A lone tryptophan sits among the helices of the binding site on our target, a carboxymuconolactone decarboxylase family protein from Staphylococcaceae. We compare a series of nanobody variants against this site. Every structure and outcome is computed, with no binding measurement behind it.

Target: MLSKFMSKIASFLKMNNRFNYFKINQKYMALILDLERVVNKTSIDKGLRELIKLRCSQINGCTYCQNLHQKKSEKFKIDSNKIQDLANFNESKLYNEKEKAALQLAEKLTYLNSKINDKDYEAVLKYYTQEEYFEIVMIINQVNLWNRISIASGNK

Starting nanobody: DVQLVESGGGLVQPGGSLRLSCVASGFTFSESDMGWVRQAPGKGLEWVSYILDPRSINYADSVEGRFAISRDNAKNTLYLQMNRLKPEDTAVYYCAKEYFYSEDMGVQEADIAGQGTQVTVSS

The two are predicted to dock like this:
């Protein structure tokens, strides 16, 4: 006798949207999840990675994404004052210059109405190698991708 | 009817190895994402690994480096090679169809249809 059971109940509350983006086209989703896995294993500090993702989600106005990344930031034990200061990180004493450099890049690449000139690039390279710079760019791309899917699906 | 038949479990000493198999029928196996989940005594389900295609393999942190998932689409079979087993790996292991996990979206979805296979790691 075969028995069957389902462990999906908790996840159903999160799919209040126009379509199930996990299943509507599995070829795209497989690639998206592979990219997520690579990004989430980069050498960039995981606390900073989550702050980058949260900041991009704030700029894009993805409330669903903001909630998830705020909860992950809390799980990673990021100071609640630091999380609250995130939108004003440039003026915050809670952020060091290395963190500010990454977050400034995240804002410029999310708004996309700003150019990245050589001075902008060199300012980031004060704190990061070229490979790390590219990893930060990919973190920014990856969260922006999820922000757009979430917003387009009407996630609530 | 979807059928998933797990086998290969048993009693093994710490540091030992086991290879689990899952024979699938009732769906197009080669087009389905597959994974392993486990349930320790008195605990909820815990994801172990998934394979979306040959290039897209993921593991839970607790098993990464020790476990290896693979599939043989010609035989409709999913495998889990388990090495350097620990008492904490003691659980019923289930094969899962349509397994999706997103760390950033905080969700997972899976269909579990089999009875599982018991793995017991004890000295």
């Amino acid at each position: 006798m075969l028995s069957k059971f389902m462990s999906k109940i908790a996840s159903f509350l999160k799919m209040n949207n126009r379509f199930n983006y996990f299943k509507i086209n599995q070829k795209y989703m497989a690639l998206i999840l592979d990219l997520e896995r690579v990004v989430n294993k980069t050498s960039i500090d995981k606390g900073l990675r989550e702050l980058i993702k949260l900041r991009c989600s704030q700029i894009n106005g993805c409330t669903y994404c903001q909630n998830l990344h705020q909860k992950k930031s809390e799980k990673f034990k990021i100071d609640s004052n630091k999380i609250q200061d995130l939108a004003n990180f440039n003026e915050s004493k809670l952020y060091n210059e290395k963190e500010k450099a990454a977050l400034q890049l995240a804002e410029k690449l999310t708004y996309l109405n700003s150019k990245i000139n050589d001075k902008d690039y060199e300012a980031v390279l004060k704190y990061y190698t070229q490979e790390e710079y590219f990893e930060i760019v990919m973190i920014i791309n990856q969260v922006n991708l999820w922000n757009r899917i979430s917003i387009a699906s009407g996630n609530k | 009817d979807v059928q998933l038949v797990e086998s290969g479990g048993g009693l093994v000493q710490p540091g030992g190895s086991l290879r689990l198999s899952c024979v699938a029928s009732g769906f197009t196996f080669s087009e389905s994402d597959m994974g392993w989940v486990r349930q320790a005594p008195g605990k909820g389900l815990e994801w172990v690994s998934y394979i979306l295609d040959p290039r897209s393999i993921n593991y839970a942190d607790s098993v990464e480096g020790r476990f290896a998932i693979s599939r043989d689409n010609a035989k409709n079979t999913l495998y889990l090679q388990m090495n350097r087993l620990k008492p904490e790996d003691t659980a019923v292991y289930y094969c899962a169809k349509e397994y999706f996990y997103s760390e950033d979206m905080g969700v997972q979805e899976a269909d579990i249809a089999g009875q599982g296979t018991q793995v017991t790691v004890s000295s």

Numbering runs sequentially along each chain, not by an antibody scheme, and residues are the nanobody's unless marked as the target's. Each design is built on and compared with the best so far, called the reference.

## Design 1

Asp104 forms salt bridges with target Lys53 and Lys72 and hydrogen bonds with target Asn40 and Gln142, while Asp111 grazes target Lys8. Could you say whether Asp104Glu with Asp111Met is favourable?

Prediction: No, unfavourable. No reliable pose emerges. A longer acid may strain the polar network, but either change could be responsible.

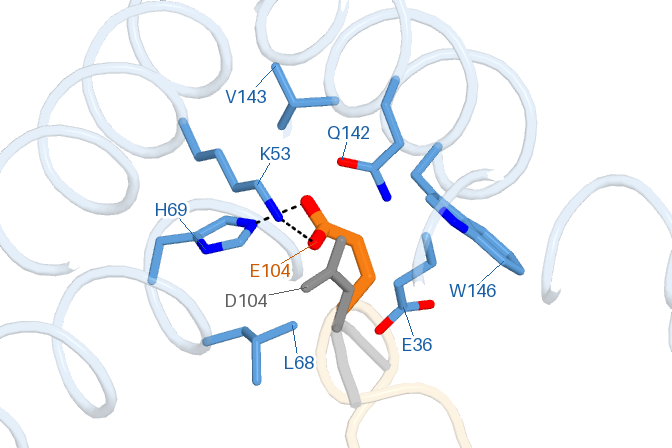
Asp104Glu near target Glu36, Lys53 and Gln142, with the old side chain gray, the new one orange and target residues blue. Only one of the repeated predictions is pictured each time, with dashes for its possible hydrogen bonds; only those that persist from model to model count as bonds in the text.

## Design 2

Leu52 rests against target Ala30 and Leu33, and Val107 against target Phe22. Do Leu52Tyr and Val107Ile help or hurt?

Prediction: Neither, so the reference stands. Tyr52 finds no steady partner, Ile107 touches target Met15 and Phe22, and Tyr94 leaves target Phe5. Gains and losses may cancel.

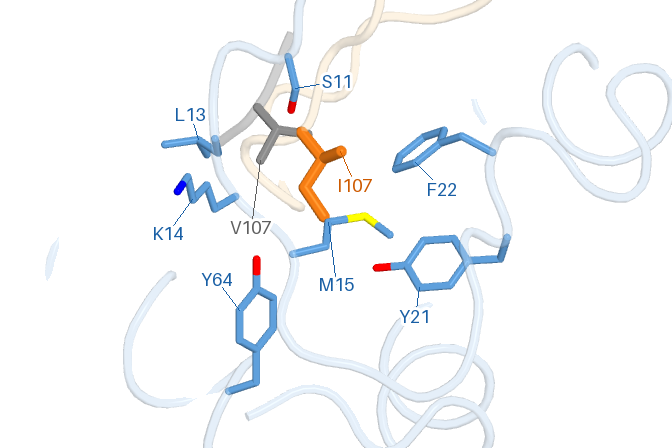
Val107Ile near target Met15 and Phe22.

## Design 3

Gly106 has no lasting contact with the target. Should Gly106Glu go into affinity maturation?

Prediction: No; it seems to undermine binding. The pose is uncertain, so contacts cannot explain this. Perhaps the loop needs glycine's flexibility or small size.

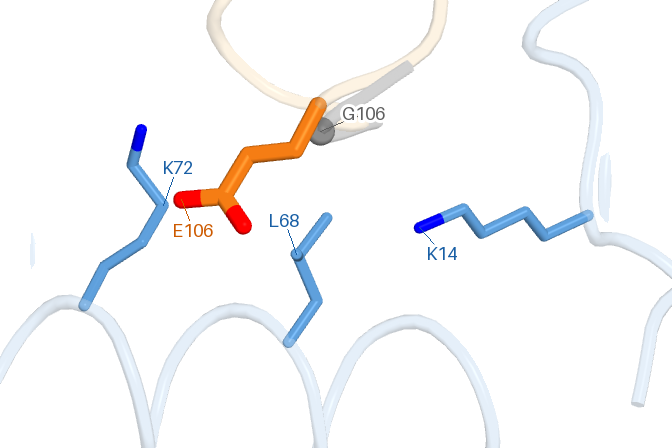
Gly106Glu near target Lys14, Leu68 and Lys72.

## Design 4

Phe100 lies against target Phe22, Lys23 and Gln26. Ser102 touches target Phe22 and hydrogen-bonds to target Glu36. Your verdict on Phe100Met with Ser102Arg?

Prediction: Strongly detrimental. The nanobody cannot be placed with confidence. Losing the ring, crowding in an arginine, or both may be to blame.

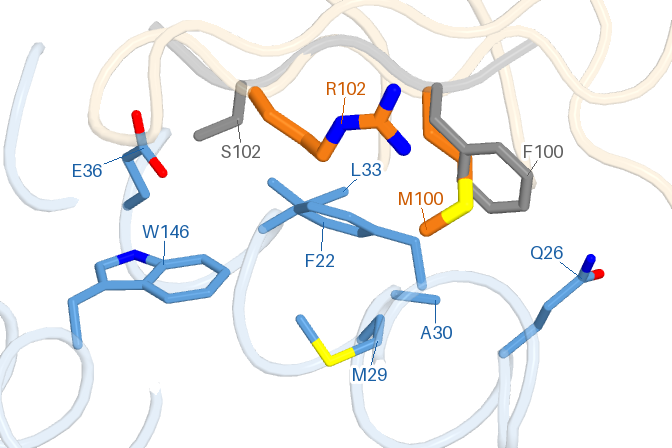
Phe100Met and Ser102Arg near target Phe22, Gln26 and Glu36.

## Design 5

Glu98 hydrogen-bonds to target Gln26, and Gln108 brushes target Ser11. Do Glu98Asn and Gln108Thr disrupt association?

Prediction: No, modelled association is about the same, and the reference stays. Asn98 skims target Lys23 and Gln26, Thr108 skims target Phe12, and Ser102 gains contact with target Trp146. The lost hydrogen bond seems dispensable.

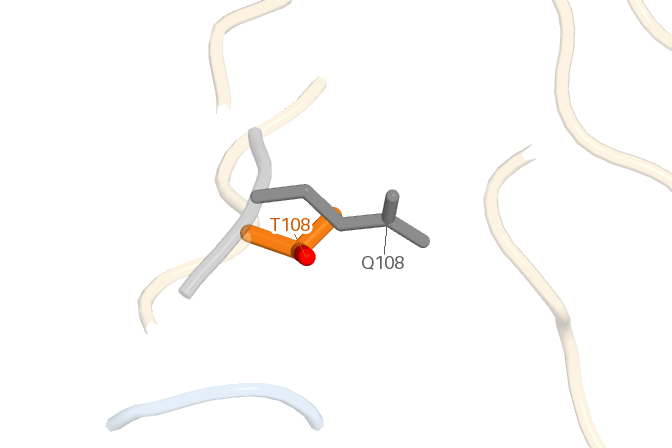
Gln108Thr, with no target residue near enough to draw.

## Design 6

Recall that Asp104 pairs with target Lys53 and Lys72, close to the like charges of target Glu36 and Glu50. May I ask whether Asp104Glu alone is favourable?

Prediction: No, unfavourable, and without a dependable pose. The charge is unchanged, so this polar cluster probably needs aspartate's shorter reach.

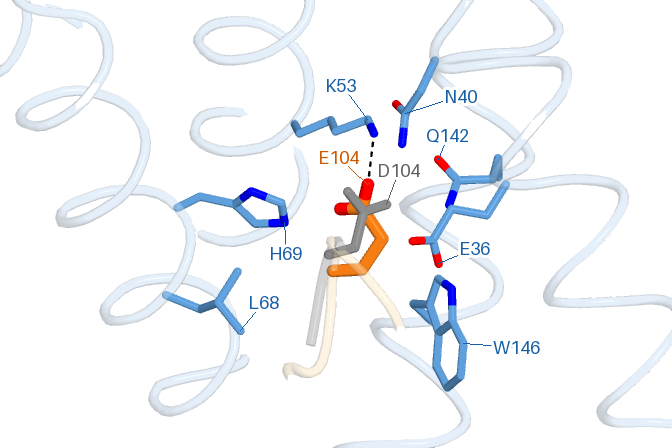
Asp104Glu near target Glu36, Asn40, Lys53 and Gln142.

## Design 7

Glu31 only just reaches target Gln26, as Asp111 does target Lys8. Do Glu31Leu and Asp111Glu help or hurt?

Prediction: They hurt. No trustworthy pose results, and such faint original contacts do not explain the loss.

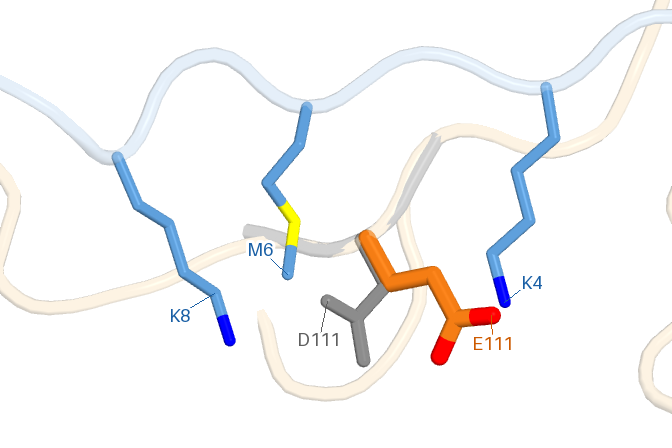
Asp111Glu, laid onto the earlier pose, near target Lys4, Met6 and Lys8.

## Design 8

Phe100 sits against target Phe22, Lys23 and Gln26, while Asp111 hardly meets target Lys8. Should Phe100Trp and Asp111Trp go forward?

Prediction: No; they seem to weaken binding. The pose is unresolved. Tryptophan may be too bulky at either position.

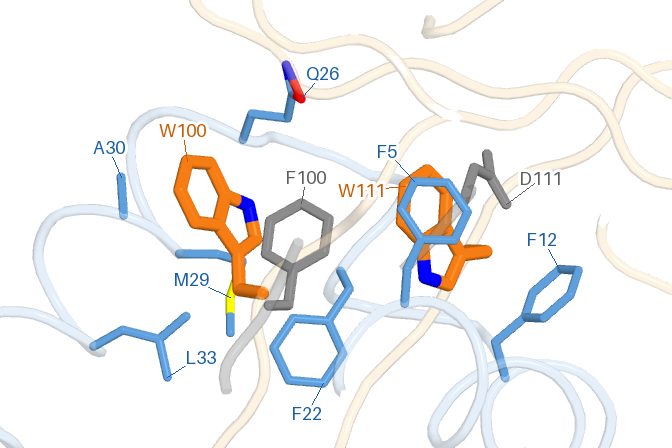
Phe100Trp and Asp111Trp with target Phe5, Phe22 and Gln26.

## Design 9

Ser56 hydrogen-bonds to target Asp34. Glu103 forms a salt bridge with target Lys72, a hydrogen bond with target Asn40 and a backbone hydrogen bond with target Glu36. Verdict on Ser56His with Glu103His?

Prediction: Detrimental. There is no firm pose, but histidine lacks glutamate's negative charge and serine's compactness, and either could matter.

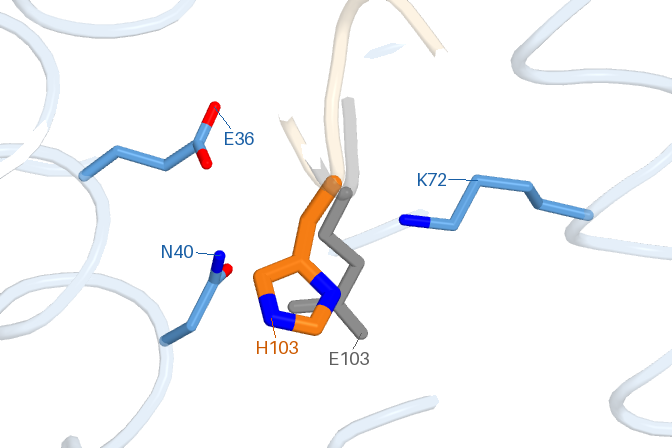
Glu103His near target Glu36, Asn40 and Lys72.

## Design 10

Ser102 contacts target Phe22 and Glu36, while Gly106 has no regular partner. Do Ser102Tyr and Gly106Pro disrupt association?

Prediction: Yes, association is expected to suffer severely. No convincing pose forms. Tyrosine may overfill serine's space, or proline may distort the loop.

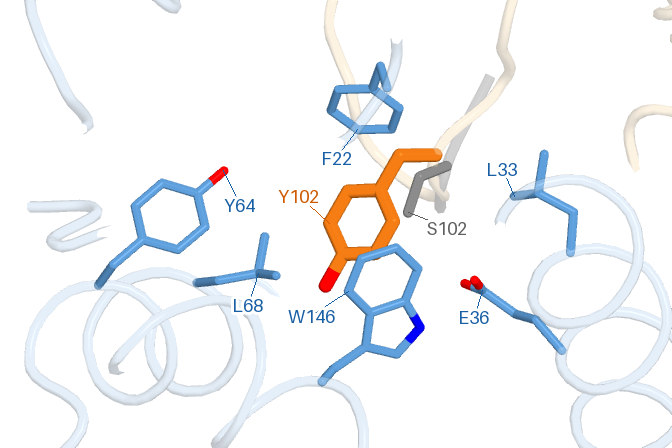
Ser102Tyr near target Phe22, Glu36 and Trp146.

## Design 11

Asp33 lightly touches target Gln26, and Tyr101 grazes target Leu33. Could you tell me whether Asp33Ile with Tyr101Val is favourable?

Prediction: Yes, highly favourable, and both enter the reference. In a shifted pose, Ile33 packs against target Gln26, Met29 and Ala30, with a backbone hydrogen bond to that glutamine. Val101 merely brushes target Leu33 and Glu36. Among other adjustments, Phe100 gains target Leu33 as Leu52 loses it. This largely nonpolar helix face plausibly prefers isoleucine to an acid, though the two changes are not separated.

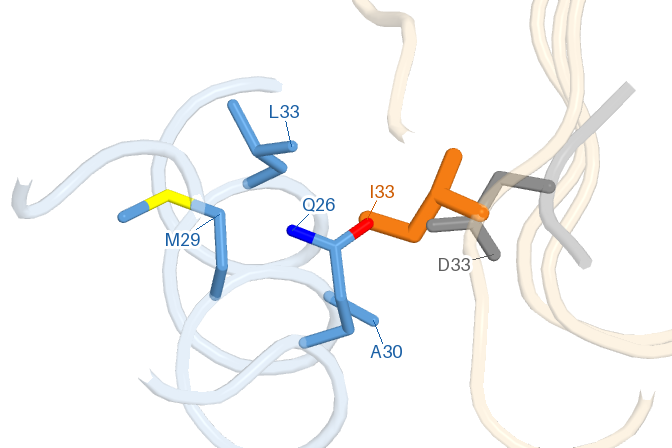
Asp33Ile near target Gln26, Met29 and Ala30.

## Design 12

Ser102 hydrogen-bonds to target Glu36, while Glu103 makes polar contacts with target Glu36, Asn40 and Lys72. Do Ser102Asn and Glu103Leu help or hurt?

Prediction: They hurt badly, leaving no credible pose. Leucine cannot keep the salt bridge to target Lys72, and asparagine may fit poorly; either could contribute.

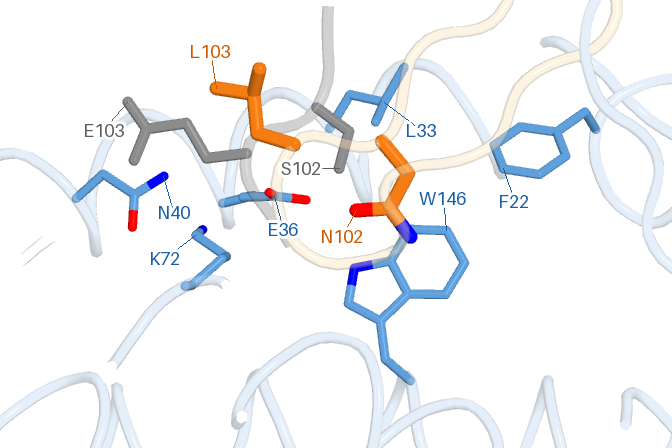
Ser102Asn and Glu103Leu near target Glu36, Asn40 and Lys72.

## Design 13

In the current reference, Glu109 holds no steady target contact. Should Glu109Tyr go into affinity maturation?

Prediction: Yes; it seems to boost binding and joins the reference. The pose shifts, and Tyr109 lies against target Phe22 and hydrogen-bonds to target Asn20. Val37 gains target Phe5, and Val107 replaces Gln108 against target Phe22. A ring with a polar tip probably suits this target loop, which offers both kinds of partner.

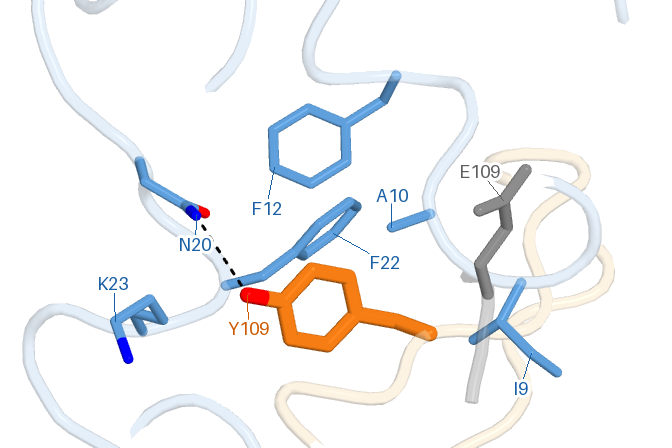
Glu109Tyr near target Asn20 and Phe22, with the old binder laid onto the new pose.

## Design 14

Ser32 skims target Gln26. Asn58 hydrogen-bonds to target Asp34 and Arg37, also leaning on the arginine. Verdict on Ser32Tyr with Asn58His?

Prediction: Detrimental. Tyr32 adds no contact. His58 packs against target Leu33 and Arg37 and still bonds to target Asp34, but loses the hydrogen bond to the arginine. That may matter, although Tyr32 could share the blame.

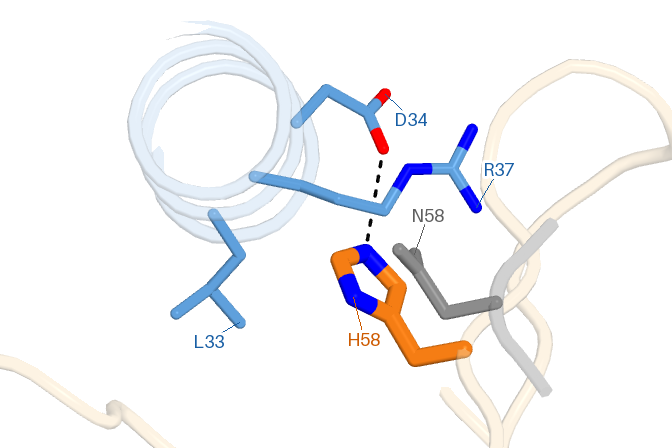
Asn58His near target Leu33, Asp34 and Arg37.

## Design 15

Leu52 touches target Lys27 and Ala30. Met105 nestles among target Tyr21, Tyr64 and Trp146, with a backbone hydrogen bond to target Tyr64. Do Leu52Tyr and Met105Phe disrupt association?

Prediction: No, modelled association is promoted, and both are kept. Tyr52 adds target Gln26. Phe105 adds target Phe22 and Leu68 but lacks the backbone bond. Its ring may fill this aromatic pocket better, though the gain belongs to the pair.

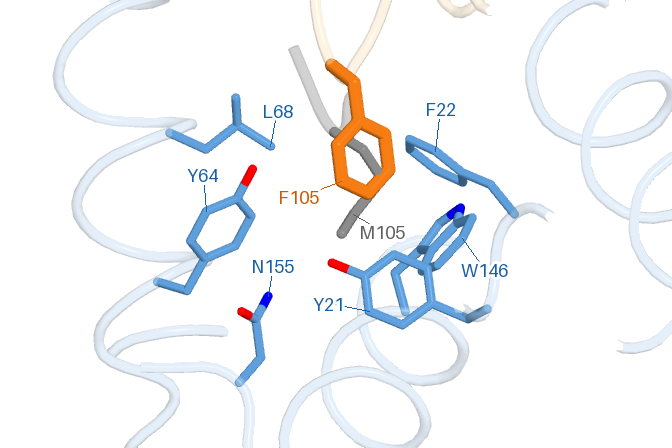
Met105Phe among target Tyr21, Phe22, Tyr64, Leu68 and Trp146.

## Design 16

Phe105 is surrounded by target Tyr21, Phe22, Tyr64, Leu68 and Trp146. Sorry to trouble you, but is Phe105Tyr favourable?

Prediction: No, strongly unfavourable. Tyr105 gains a hydrogen bond to the backbone of target Trp146 but loses target Tyr21. Elsewhere, Ile33 leaves target Met29 and Tyr109 loses its bond to target Asn20. Fitting a hydroxyl into this pocket and stripping away its water probably cost more than the new bond repays.

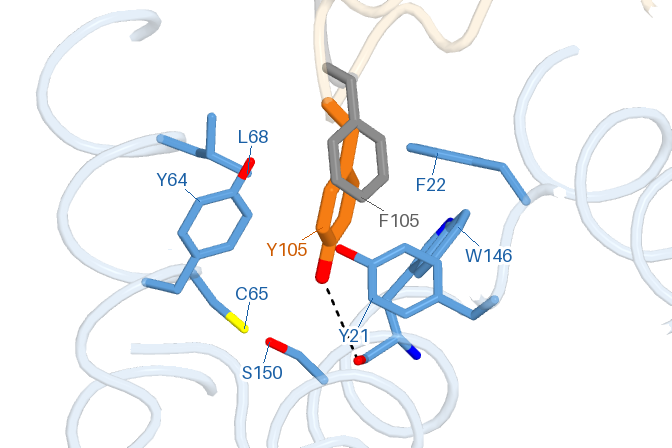
Phe105Tyr among target Tyr21, Tyr64 and Trp146.

## Design 17

Asp111 now forms a salt bridge with target Lys23. Does Asp111Met help or hurt?

Prediction: It hurts. Met111 has no stable partner, and Tyr109 loses target Asn20 and Phe22. In this pose, the salt bridge likely helps hold the neighbouring residues against the target.

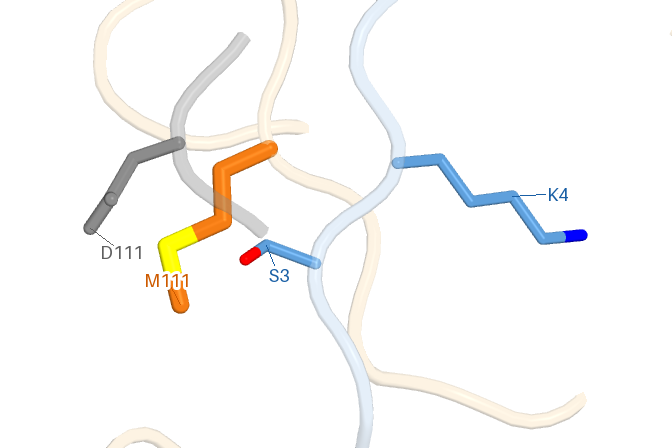
Asp111Met near target Ser3 and Lys4, with the old binder laid onto the new pose.

## What the target wants

Design 15 is the best overall and is predicted to bind far better than the start. It carries Asp33Ile, Leu52Tyr, Tyr101Val, Met105Phe and Glu109Tyr, and its interface is modelled with confidence.

Final nanobody: DVQLVESGGGLVQPGGSLRLSCVASGFTFSESIMGWVRQAPGKGLEWVSYIYDPRSINYADSVEGRFAISRDNAKNTLYLQMNRLKPEDTAVYYCAKEYFVSEDFGVQYADIAGQGTQVTVSS

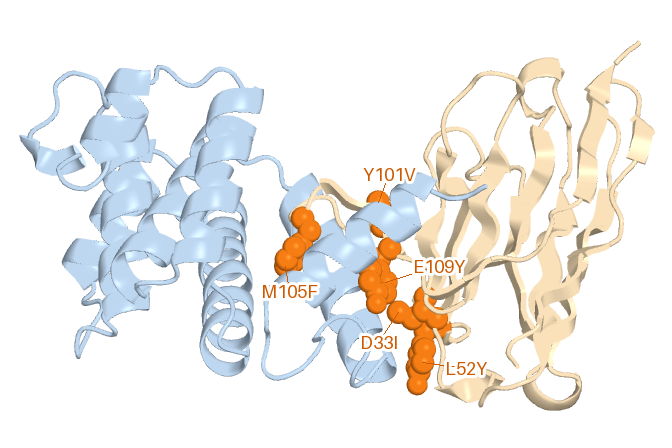
The final complex, with the target pale blue, the binder pale orange and side chains that differ from the start as orange spheres.

The predictions favour a closely fitted polar core flanked by hydrophobic packing. In the core, the short acid Asp104 pairs with target Lys53 and Lys72, while Ser102 and Glu103 supply hydrogen bonds around target Glu36. Beside it, they favour a nonpolar ring at 105 against target Trp146, Phe100 and Ile33 along the helix bearing target Met29, and Tyr109 against target Asn20 and Phe22. At the edges, they retain small polar residues at 56 and 58 facing target Asp34, and Asp111 facing target Lys23. Support for Ile33, Tyr52 and Val101 comes only from paired changes.

The predictions disfavour lengthening Asp104, adding a hydroxyl to Phe105, putting glutamate at 106 or replacing Asp111 with methionine. Larger residues at 102 also look risky: every design with one fares far worse, though always alongside a second change.